Designing a minibinder against a HicB family nuclease

The target was a HicB family RNase H-like nuclease from Pseudomonadota, and the sequence used may cover only one domain of it. The binder was a helical miniprotein of 63 residues.

Target sequence: MIDPSNYNITVRKGWFDGEHCYEARVAELPDVAEYADSFEEAYALAIDTIEVTAEMLAAQGKAIPSPMIPADEYSGRVTLRLAKSLHRSLAQAADMEGVSLNQHLTNILNYYAGYAQGLEARNSSENTSWQLASQTEKQYKHLRLISTSEPNALEKQYA

Starting binder: DLFDRVRAAPSNIEKVEILLAAFRADPGSRRIAQFLRYYASLASKDPDFPKERMYAIMREARQ

Predicted complex (target, then binder):
């Protein structure tokens, strides 16, 4: 049983179709939105829409995405223990690309995070259940997206 | 059953049409209103469903 209050709900006041009202959005469920005349009402509607979404996904044999942990609870620091041969391989690849090992790893992780998000969006619009997309979504839920838009030749090679 | 018809509809736009008609016939139903708002949000991603229509439905379902 899910607890909708664990989800990341954002409520903002704004102009929506010529009406000054509150919009509630759920970070984990980007396709849905709720609108109300007060903050409290918009929040309550967001709770309702999380429950409906969970019910609809369950009827399709799908799990609702787990609540995301807020970004400010993650330091961005990860310690990896790698097999010696993998460490050597990655270090050699980074040298060939002219970047640090840390930068090379960051590029690889950004590529997988972007791929997982693209697969997730396609699965939603195609109305198909992708077991891989569900696993990659859970696998990447704790990774932060790098917000830089700079083109990266390495990312193009991996696309 | 209403929700069986909704489930069988092939697009989110068609699901909205079914739920909107049902909501207007029973505007006190919290459950119909919940699903109507849900599918209106999803339908608004379709270029054939104007966002203005989604907002109008949200206002109707709220009042």
């Amino acid at each position: 049983m899910i607890d909708p209050s664990n989800y990341n709900i954002t409520v903002r006041k704004g102009w929506f179709d010529g009406e000054h009202c509150y919009e509630a959005r759920v970070a984990e469920l980007p396709d849905v939105a709720e609108y109300a005349d007060s903050f409290e009402e918009a929040y309550a509607l967001a709770i309702d829409t999380i429950e409906v979404t969970a019910e609809m996904l369950a009827a399709q044999g799908k799990a609702i995405p787990s609540p995301m942990i807020p970004a400010d609870e993650y330091s961005g620091r990860v310690t990896l223990r790698l097999a010696k041969s993998l460490h050597r391989s990655l270090a050699q690849a980074a040298d060939m690309e002219g970047v640090s090992l840390n930068q090379h790893l960051t590029n690889i992780l950004n590529y997988y995070a972007g791929y997982a998000q693209g697969l997730e969006a396609r699965n939603s619009s195609e109305n198909t259940s992708w077991q891989l997309a569900s696993q990659t979504e859970k696998q990447y839920k704790h990774l932060r997206l790098i917000s830089t838009s700079e083109p990266n030749a390495l990312e193009k090679q991996y696309a | 059953d209403l929700f069986d018809r909704v489930r069988a509809a092939p697009s989110n736009i068609e699901k909205v049409e079914i739920l909107l008609a049902a909501f207007r016939a029973d505007p006190g139903s919290r459950r119909i209103a919940q699903f109507l708002r849900y599918y209106a949000s999803l339908a608004s991603k379709d270029p054939d469903f104007p966002k203005e229509r989604m907002y109008a439905i949200m206002r109707e379902a709220r009042q």

The site on the target combined a helix bearing Asp48, Val52, Glu55 and Met56, strands bearing Phe16, Glu19, Glu34 and Tyr35, and loops bearing Asp17 and Asp31. The binder faced it with its third and fourth helices.

All structures here were computed, and every effect on binding came from a calculation on the modelled interface, not from an experiment. Each step applied one or more swaps to the reference, the best design up to that point, and was judged against it.

1. Two swaps were made in the binder's fourth helix: glutamate 52 to glutamine and methionine 58 to lysine. Glu52 had only grazed target Asp17, while Met58 lay against target Tyr35. The pair was predicted to improve binding and became the reference. Gln52 still grazed Asp17, and Lys58 kept the Tyr35 contact while adding a hydrogen bond to the backbone of target Ala33, although some packing on target Val32 and Glu19 was lost elsewhere. The new bond or the more positive charge facing an acidic surface may have helped, but neither swap was tested alone.

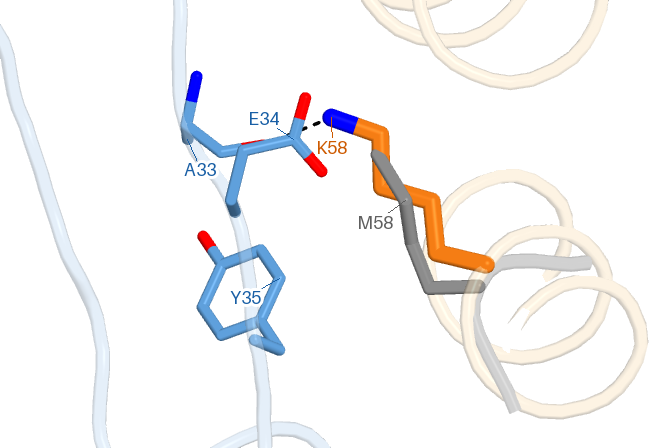
Methionine 58 to lysine near target Ala33, Glu34 and Tyr35, with the old side chain gray, the new one orange and target residues blue, as in all close-ups. Here and below, any dashes link polar atoms that lie close in one sampled model; the text goes by what most predictions agree on, which may be fewer bonds.

2. The swap was arginine 62 to leucine, near the end of the fourth helix. In the reference, Arg62 formed salt bridges with target Glu19 and Asp37, hydrogen-bonded to the backbone of Tyr35, and packed on Tyr35 and Ala36. Leucine was predicted to impair binding severely and was dropped. It touched only target Leu45, and a new salt bridge from binder Lys58 to target Glu34 did not compensate. The likely cause was that a hydrocarbon side chain can neither pair with acids nor donate a hydrogen bond.

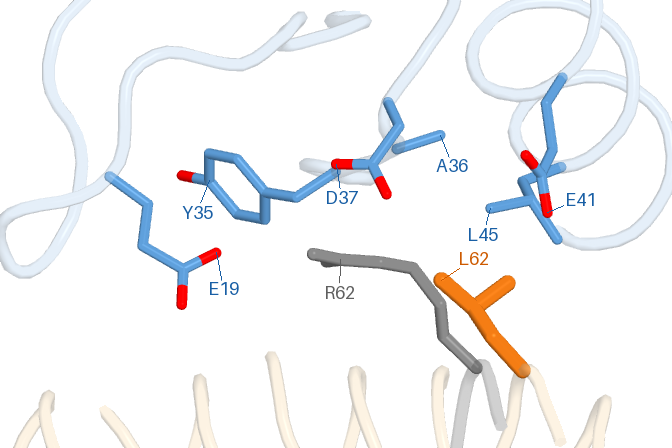
Arginine 62 to leucine, with target Glu19, Tyr35, Ala36, Asp37 and Leu45.

3. In the third helix, tyrosine 39 to phenylalanine removed the hydroxyl from a ring that just brushed target Met56. Predicted binding was essentially unchanged, so the reference stayed. Phe39 packed more fully on Met56, but apparently neither this contact nor the hydroxyl mattered much.

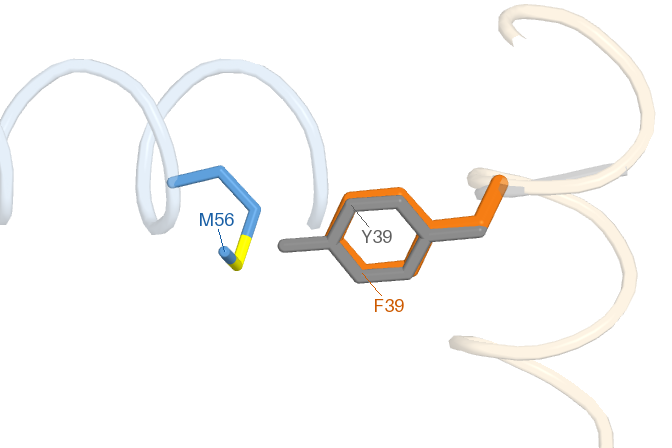
Tyrosine 39 to phenylalanine beside target Met56.

4. This step combined arginine 37 to glutamine with lysine 45 to leucine, both in the third helix. Arg37 had formed salt bridges with target Glu34 and Asp48, and Lys45 with target Asp31. The variant was predicted to impair binding greatly and was set aside. It could not be placed reliably on the target, so its contacts were unknown. Losing two positive charges that had paired with acids was a plausible cause, though their shares could not be separated.

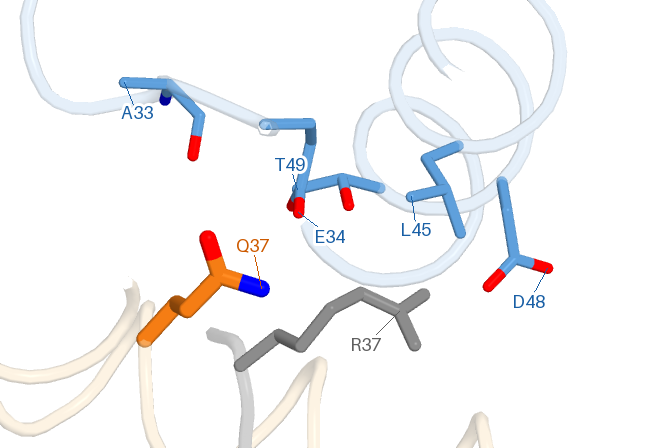
Arginine 37 to glutamine, laid onto the earlier pose, near target Glu34 and Asp48.

5. The swaps were arginine 37 to methionine and tyrosine 55 to histidine. Arg37 paired with target Glu34 and Asp48, while Tyr55, in the fourth helix, rested on target Phe16, Asp17 and Tyr35. Together they were predicted to impair binding sharply and were not kept. No trustworthy complex emerged. Methionine offers length without charge, and histidine has a smaller, more polar ring than tyrosine, so either could have been responsible.

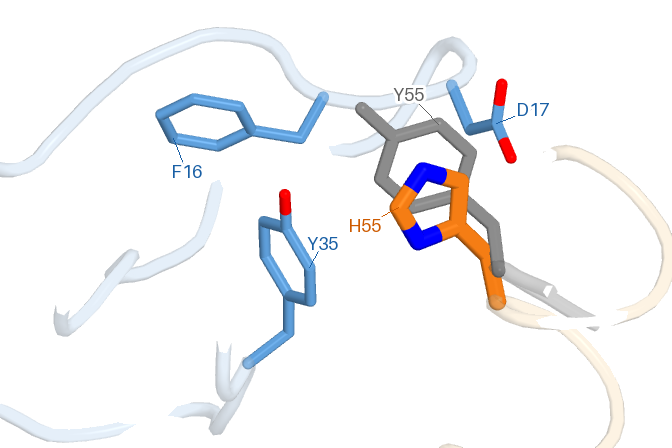
Tyrosine 55 to histidine, with target Phe16, Asp17 and Tyr35.

6. Neighbours in the third helix were changed together, serine 41 to alanine and leucine 42 to alanine. Ser41 had lightly touched target Asp31 and Ala33, and Leu42 had packed on Asp31. This trimming was predicted to impair binding heavily, leaving the reference in place. Ala41 only skimmed Asp31, and Ala42 made no steady contact. Elsewhere, binder Gln34 lost a hydrogen bond to target Asp48, while binder Arg30 gained a salt bridge with target Glu51. A looser fit against the target loop may have shifted the helix.

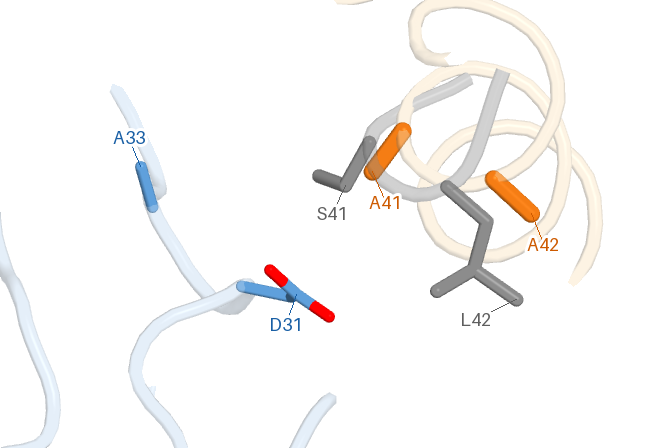
Serine 41 to alanine and leucine 42 to alanine, facing target Asp31 and Ala33.

7. Glutamine 34 to asparagine shortened a third-helix side chain by one carbon. Gln34 had hydrogen-bonded to target Asp48 and packed on Asp48 and Val52. The swap was predicted to improve binding, and it was carried into a new reference. Asn34 retained only the packing on Asp48. Binder Phe35 gained a contact with target Glu55, while binder Arg37 lost its salt bridge to Asp48. The shorter amide may have let the helices settle together better, but the contacts did not explain the gain.

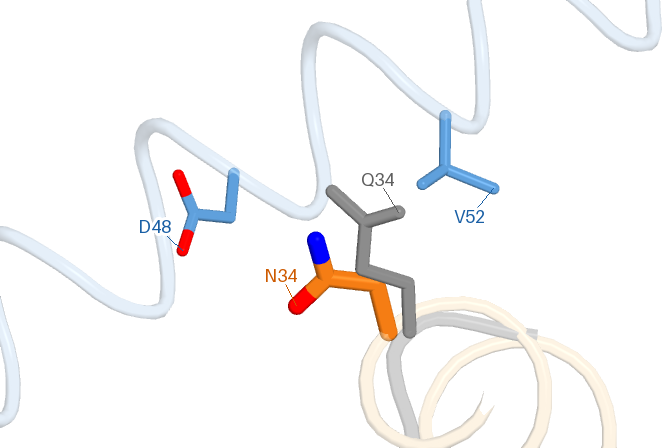
Glutamine 34 to asparagine, with target Asp48 and Val52.

8. Two charges were reversed, arginine 30 to aspartate in the third helix and arginine 59 to glutamate in the fourth. Arg30 had paired with target Asp48, and Arg59 with target Asp17 and Glu19. The reference held, since the pair was predicted to impair binding severely. The binder no longer had a dependable position on the target, probably because acids now faced acids at two separate parts of the site.

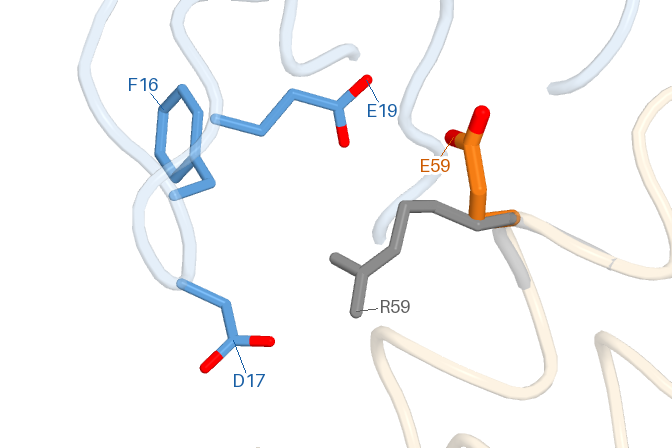
Arginine 59 to glutamate, laid onto the earlier pose, near target Phe16, Asp17 and Glu19.

9. Arginine 37 to serine was paired with arginine 62 to tyrosine. Arg37 held a salt bridge with target Glu34, and Arg62 bridged target Glu19 and Asp37 while bonding to the Tyr35 backbone. These swaps were predicted to impair binding by a wide margin and were discarded. The model gave no firm placement. Neither replacement could form a salt bridge, consistent with step 2, although the swaps could not be weighed separately.

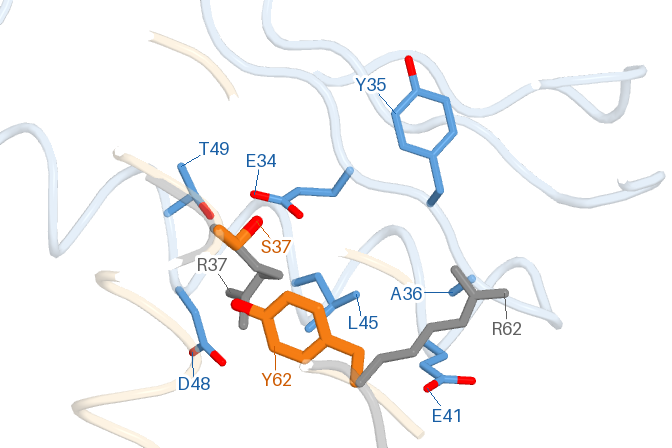
Arginine 62 to tyrosine and arginine 37 to serine, laid onto the earlier pose, with target Glu34, Tyr35 and Ala36.

10. The third helix received tyrosine 38 to isoleucine and tyrosine 39 to glutamate. Tyr38 had packed on target Val52, Thr53 and Met56, and Tyr39 had made slight contact with Met56. The combination was predicted to improve binding and took over as the reference. Ile38 packed on target Thr49, Val52 and Met56, and Glu39 lay against Met56. Binder Asn34 moved from target Asp48 to Val52, binder Ser41 regained target Val32, and binder Phe35 lost target Glu55. Compact isoleucine may have fitted this largely nonpolar face better than a bulky ring, but the credit belonged to the pair.

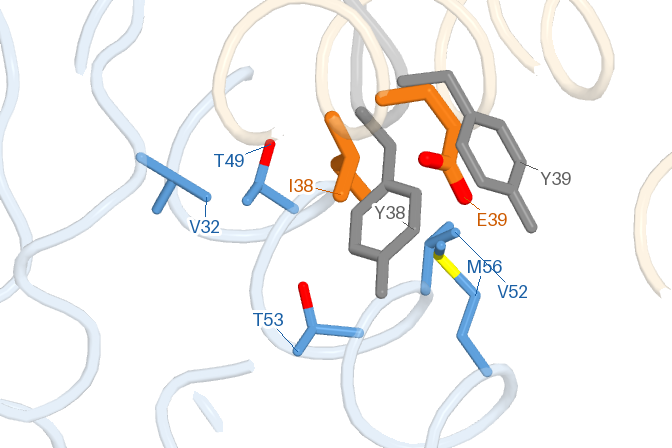
Tyrosine 38 to isoleucine and tyrosine 39 to glutamate, against target Thr49, Val52, Thr53 and Met56.

11. The swap was serine 41 to tyrosine, at a position that now packed on target Val32. It was predicted to impair binding greatly and was rejected. No reliable pose remained, which suggested that there was too little room for a ring beside the target loop.

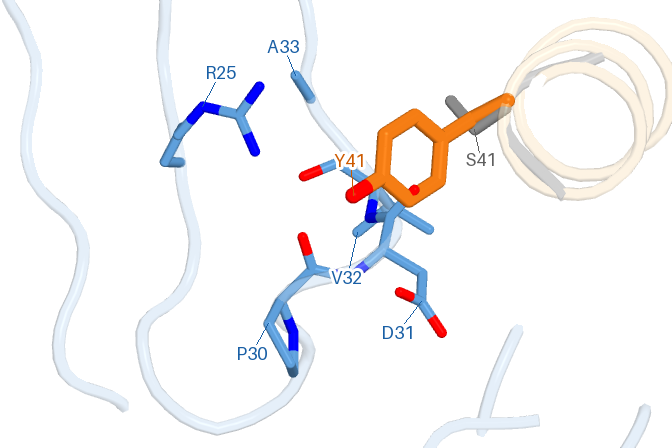
Serine 41 to tyrosine, laid onto the earlier pose, near target Asp31, Val32 and Ala33.

12. Arginine 37 to glutamate was tried by itself. Arg37 both packed on target Glu34 and formed a salt bridge with it. This single swap was predicted to impair binding drastically, so arginine stayed. The complex could not be modelled with confidence. Attraction to Glu34 had presumably turned into repulsion, and a need for positive charge here would also fit the glutamine, methionine and serine variants.

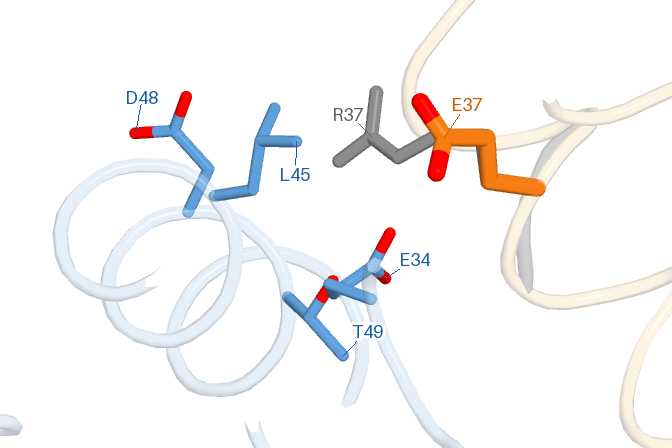
Arginine 37 to glutamate, laid onto the earlier pose, with target Glu34, Leu45, Asp48 and Thr49.

13. The swaps were phenylalanine 35 to asparagine and isoleucine 38 to histidine. Both old side chains packed on target Val52 and Met56, and Ile38 also reached Thr49. A large loss followed: the pair was predicted to impair binding and was not retained. Its position on the target was uncertain. Polar side chains are costly to bury without partners, and these probably disrupted the hydrophobic contact between the helices.

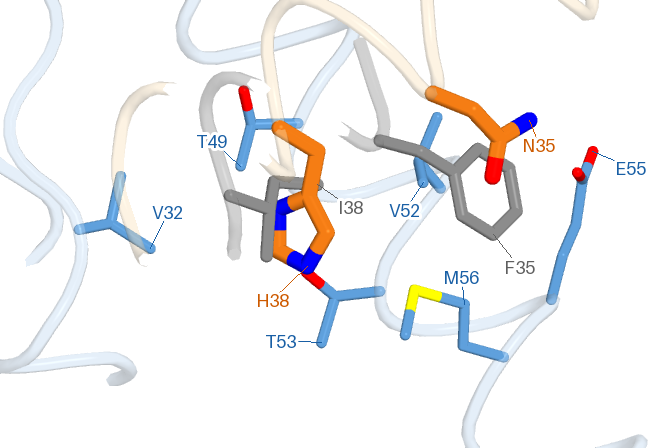
Isoleucine 38 to histidine and phenylalanine 35 to asparagine, facing target Thr49, Val52 and Met56.

14. Tyrosine 55 to leucine replaced the ring that rested on target Phe16, Asp17 and Tyr35. Leucine was predicted to impair binding, plainly though not severely, and tyrosine was kept. Leu55 touched the same residues, so the contacts alone did not explain the loss. A broad ring probably covered the target's aromatic side chains better than a smaller residue could.

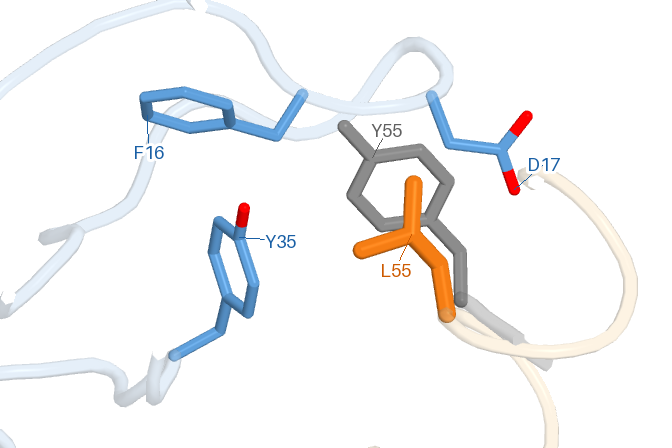
Tyrosine 55 to leucine among target Phe16, Asp17 and Tyr35.

15. This step joined arginine 30 to lysine with arginine 37 to glutamine. The arginines had paired with target Asp48 and Glu34, respectively. The variant was predicted to impair binding strongly and went no further. It yielded no convincing pose. Because lysine preserved the charge at position 30, the neutral residue at 37 was the likelier cause, though lysine was never tested alone.

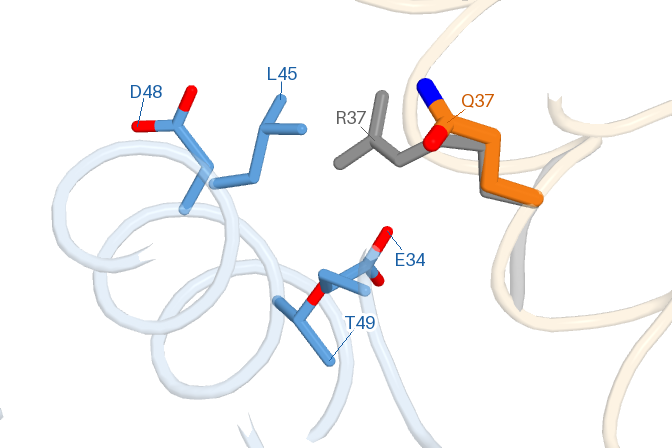
Arginine 37 to glutamine, laid onto the earlier pose, beside target Glu34 and Asp48.

16. Serine 41 to isoleucine put a branched, nonpolar side chain where serine had packed on target Val32. The swap was predicted to impair binding severely, and the reference was unchanged. The binder again lacked a reliable placement. As with tyrosine, crowding seemed likely, even next to a hydrophobic partner. Serine's hydroxyl may also have mattered, since the alanine variant of step 6 lacked it too.

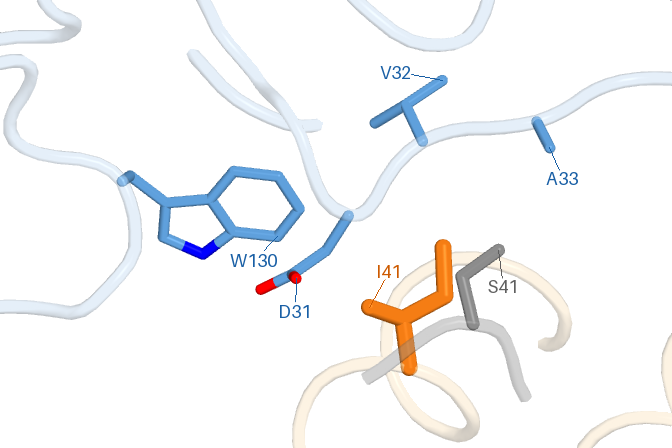
Serine 41 to isoleucine, with target Asp31, Val32 and Ala33.

17. The swaps were isoleucine 38 to asparagine and arginine 59 to histidine. Ile38 sat on target Thr49, Val52 and Met56, while Arg59 paired with target Asp17 and packed on Glu19. Predicted to impair binding greatly, this design was also left behind. No pose could be trusted. Asparagine offered little nonpolar surface, and histidine is short and mostly uncharged, so both contacts may have suffered.

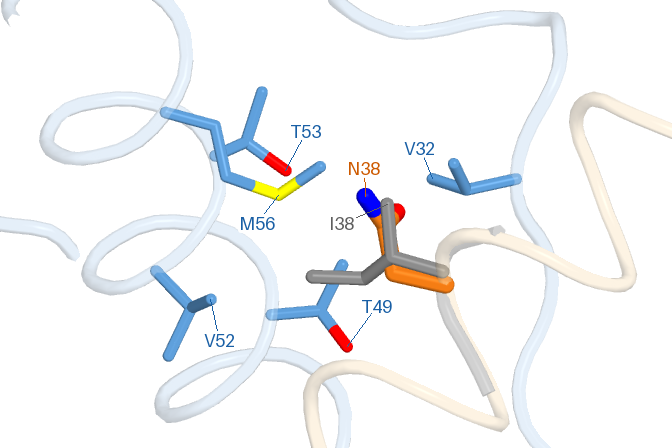
Isoleucine 38 to asparagine, laid onto the earlier pose, near target Thr49, Val52 and Met56.

18. Lysine 45 to arginine altered the residue that packed on target Asp31 and formed a salt bridge with it. The swap was predicted to leave binding about the same and was not adopted. Arg45 made both contacts as well, suggesting that either long, positive side chain would serve.

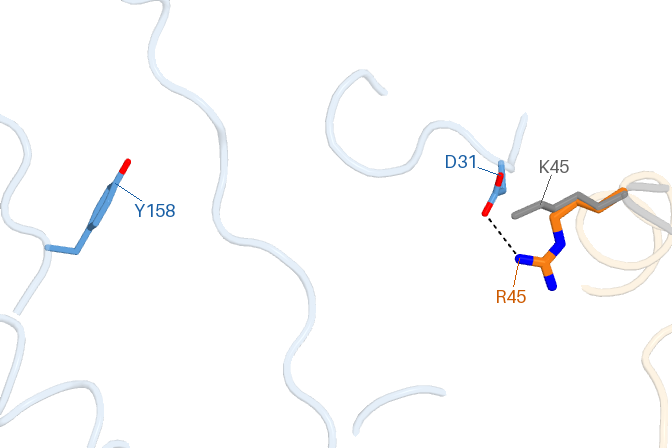
Lysine 45 to arginine, with target Asp31 and Tyr158.

19. Arginine 31 to leucine was combined with arginine 37 to glutamate. Arg31, in the third helix, had formed a salt bridge with target Glu55, and Arg37 with target Glu34. The two swaps were predicted to impair binding severely and were dropped. No dependable complex was obtained. Glutamate at 37 had done as much by itself in step 12, so this said little about position 31.

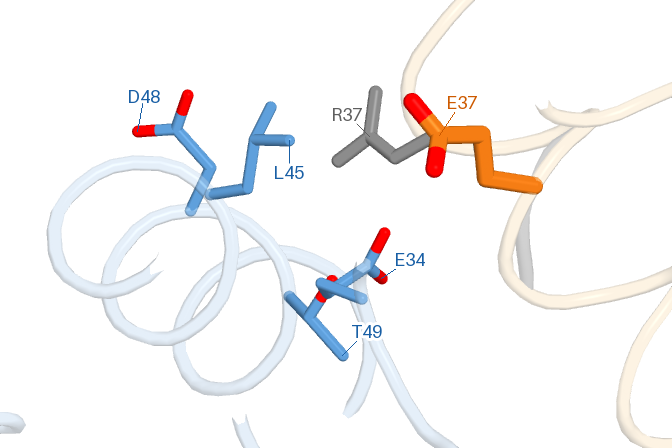
Arginine 37 to glutamate, laid onto the earlier pose, facing target Glu34 and Asp48.

The best design overall was the reference from step 10. It carried glutamine 34 to asparagine, tyrosine 38 to isoleucine, tyrosine 39 to glutamate, glutamate 52 to glutamine and methionine 58 to lysine. Its interface was modelled with confidence, and it was predicted to bind far better than the starting design.

Final binder: DLFDRVRAAPSNIEKVEILLAAFRADPGSRRIANFLRIEASLASKDPDFPKQRMYAIKREARQ

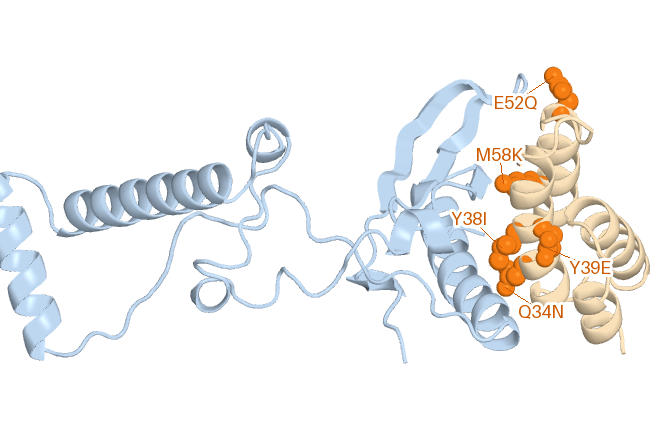
The whole final complex, with the target pale blue, the binder pale orange and side chains that differ from the start as orange spheres.

The predictions favored long, positive side chains facing the target's acids. The clearest cases were binder Arg37 at target Glu34 and binder Arg62 at target Glu19 and the Tyr35 backbone. Binder position 45 accepted lysine or arginine opposite target Asp31. Binder Arg30, Arg31 and Arg59 paired with target Asp48, Glu55 and Asp17, and binder Lys58 bonded to the target's Ala33 backbone, but these were only ever changed alongside other positions.

Among these charges, the predictions favored nonpolar packing by binder Phe35 and Ile38 on target Val52 and Met56, and the ring of binder Tyr55 on target Phe16 and Tyr35. They preferred asparagine to glutamine at binder position 34 and a small serine at 41, while 39 appeared tolerant. They argued against neutralizing or reversing the positive charges, putting small polar residues on the hydrophobic patch, adding bulk at 41, and trimming 41 and 42 together to alanine.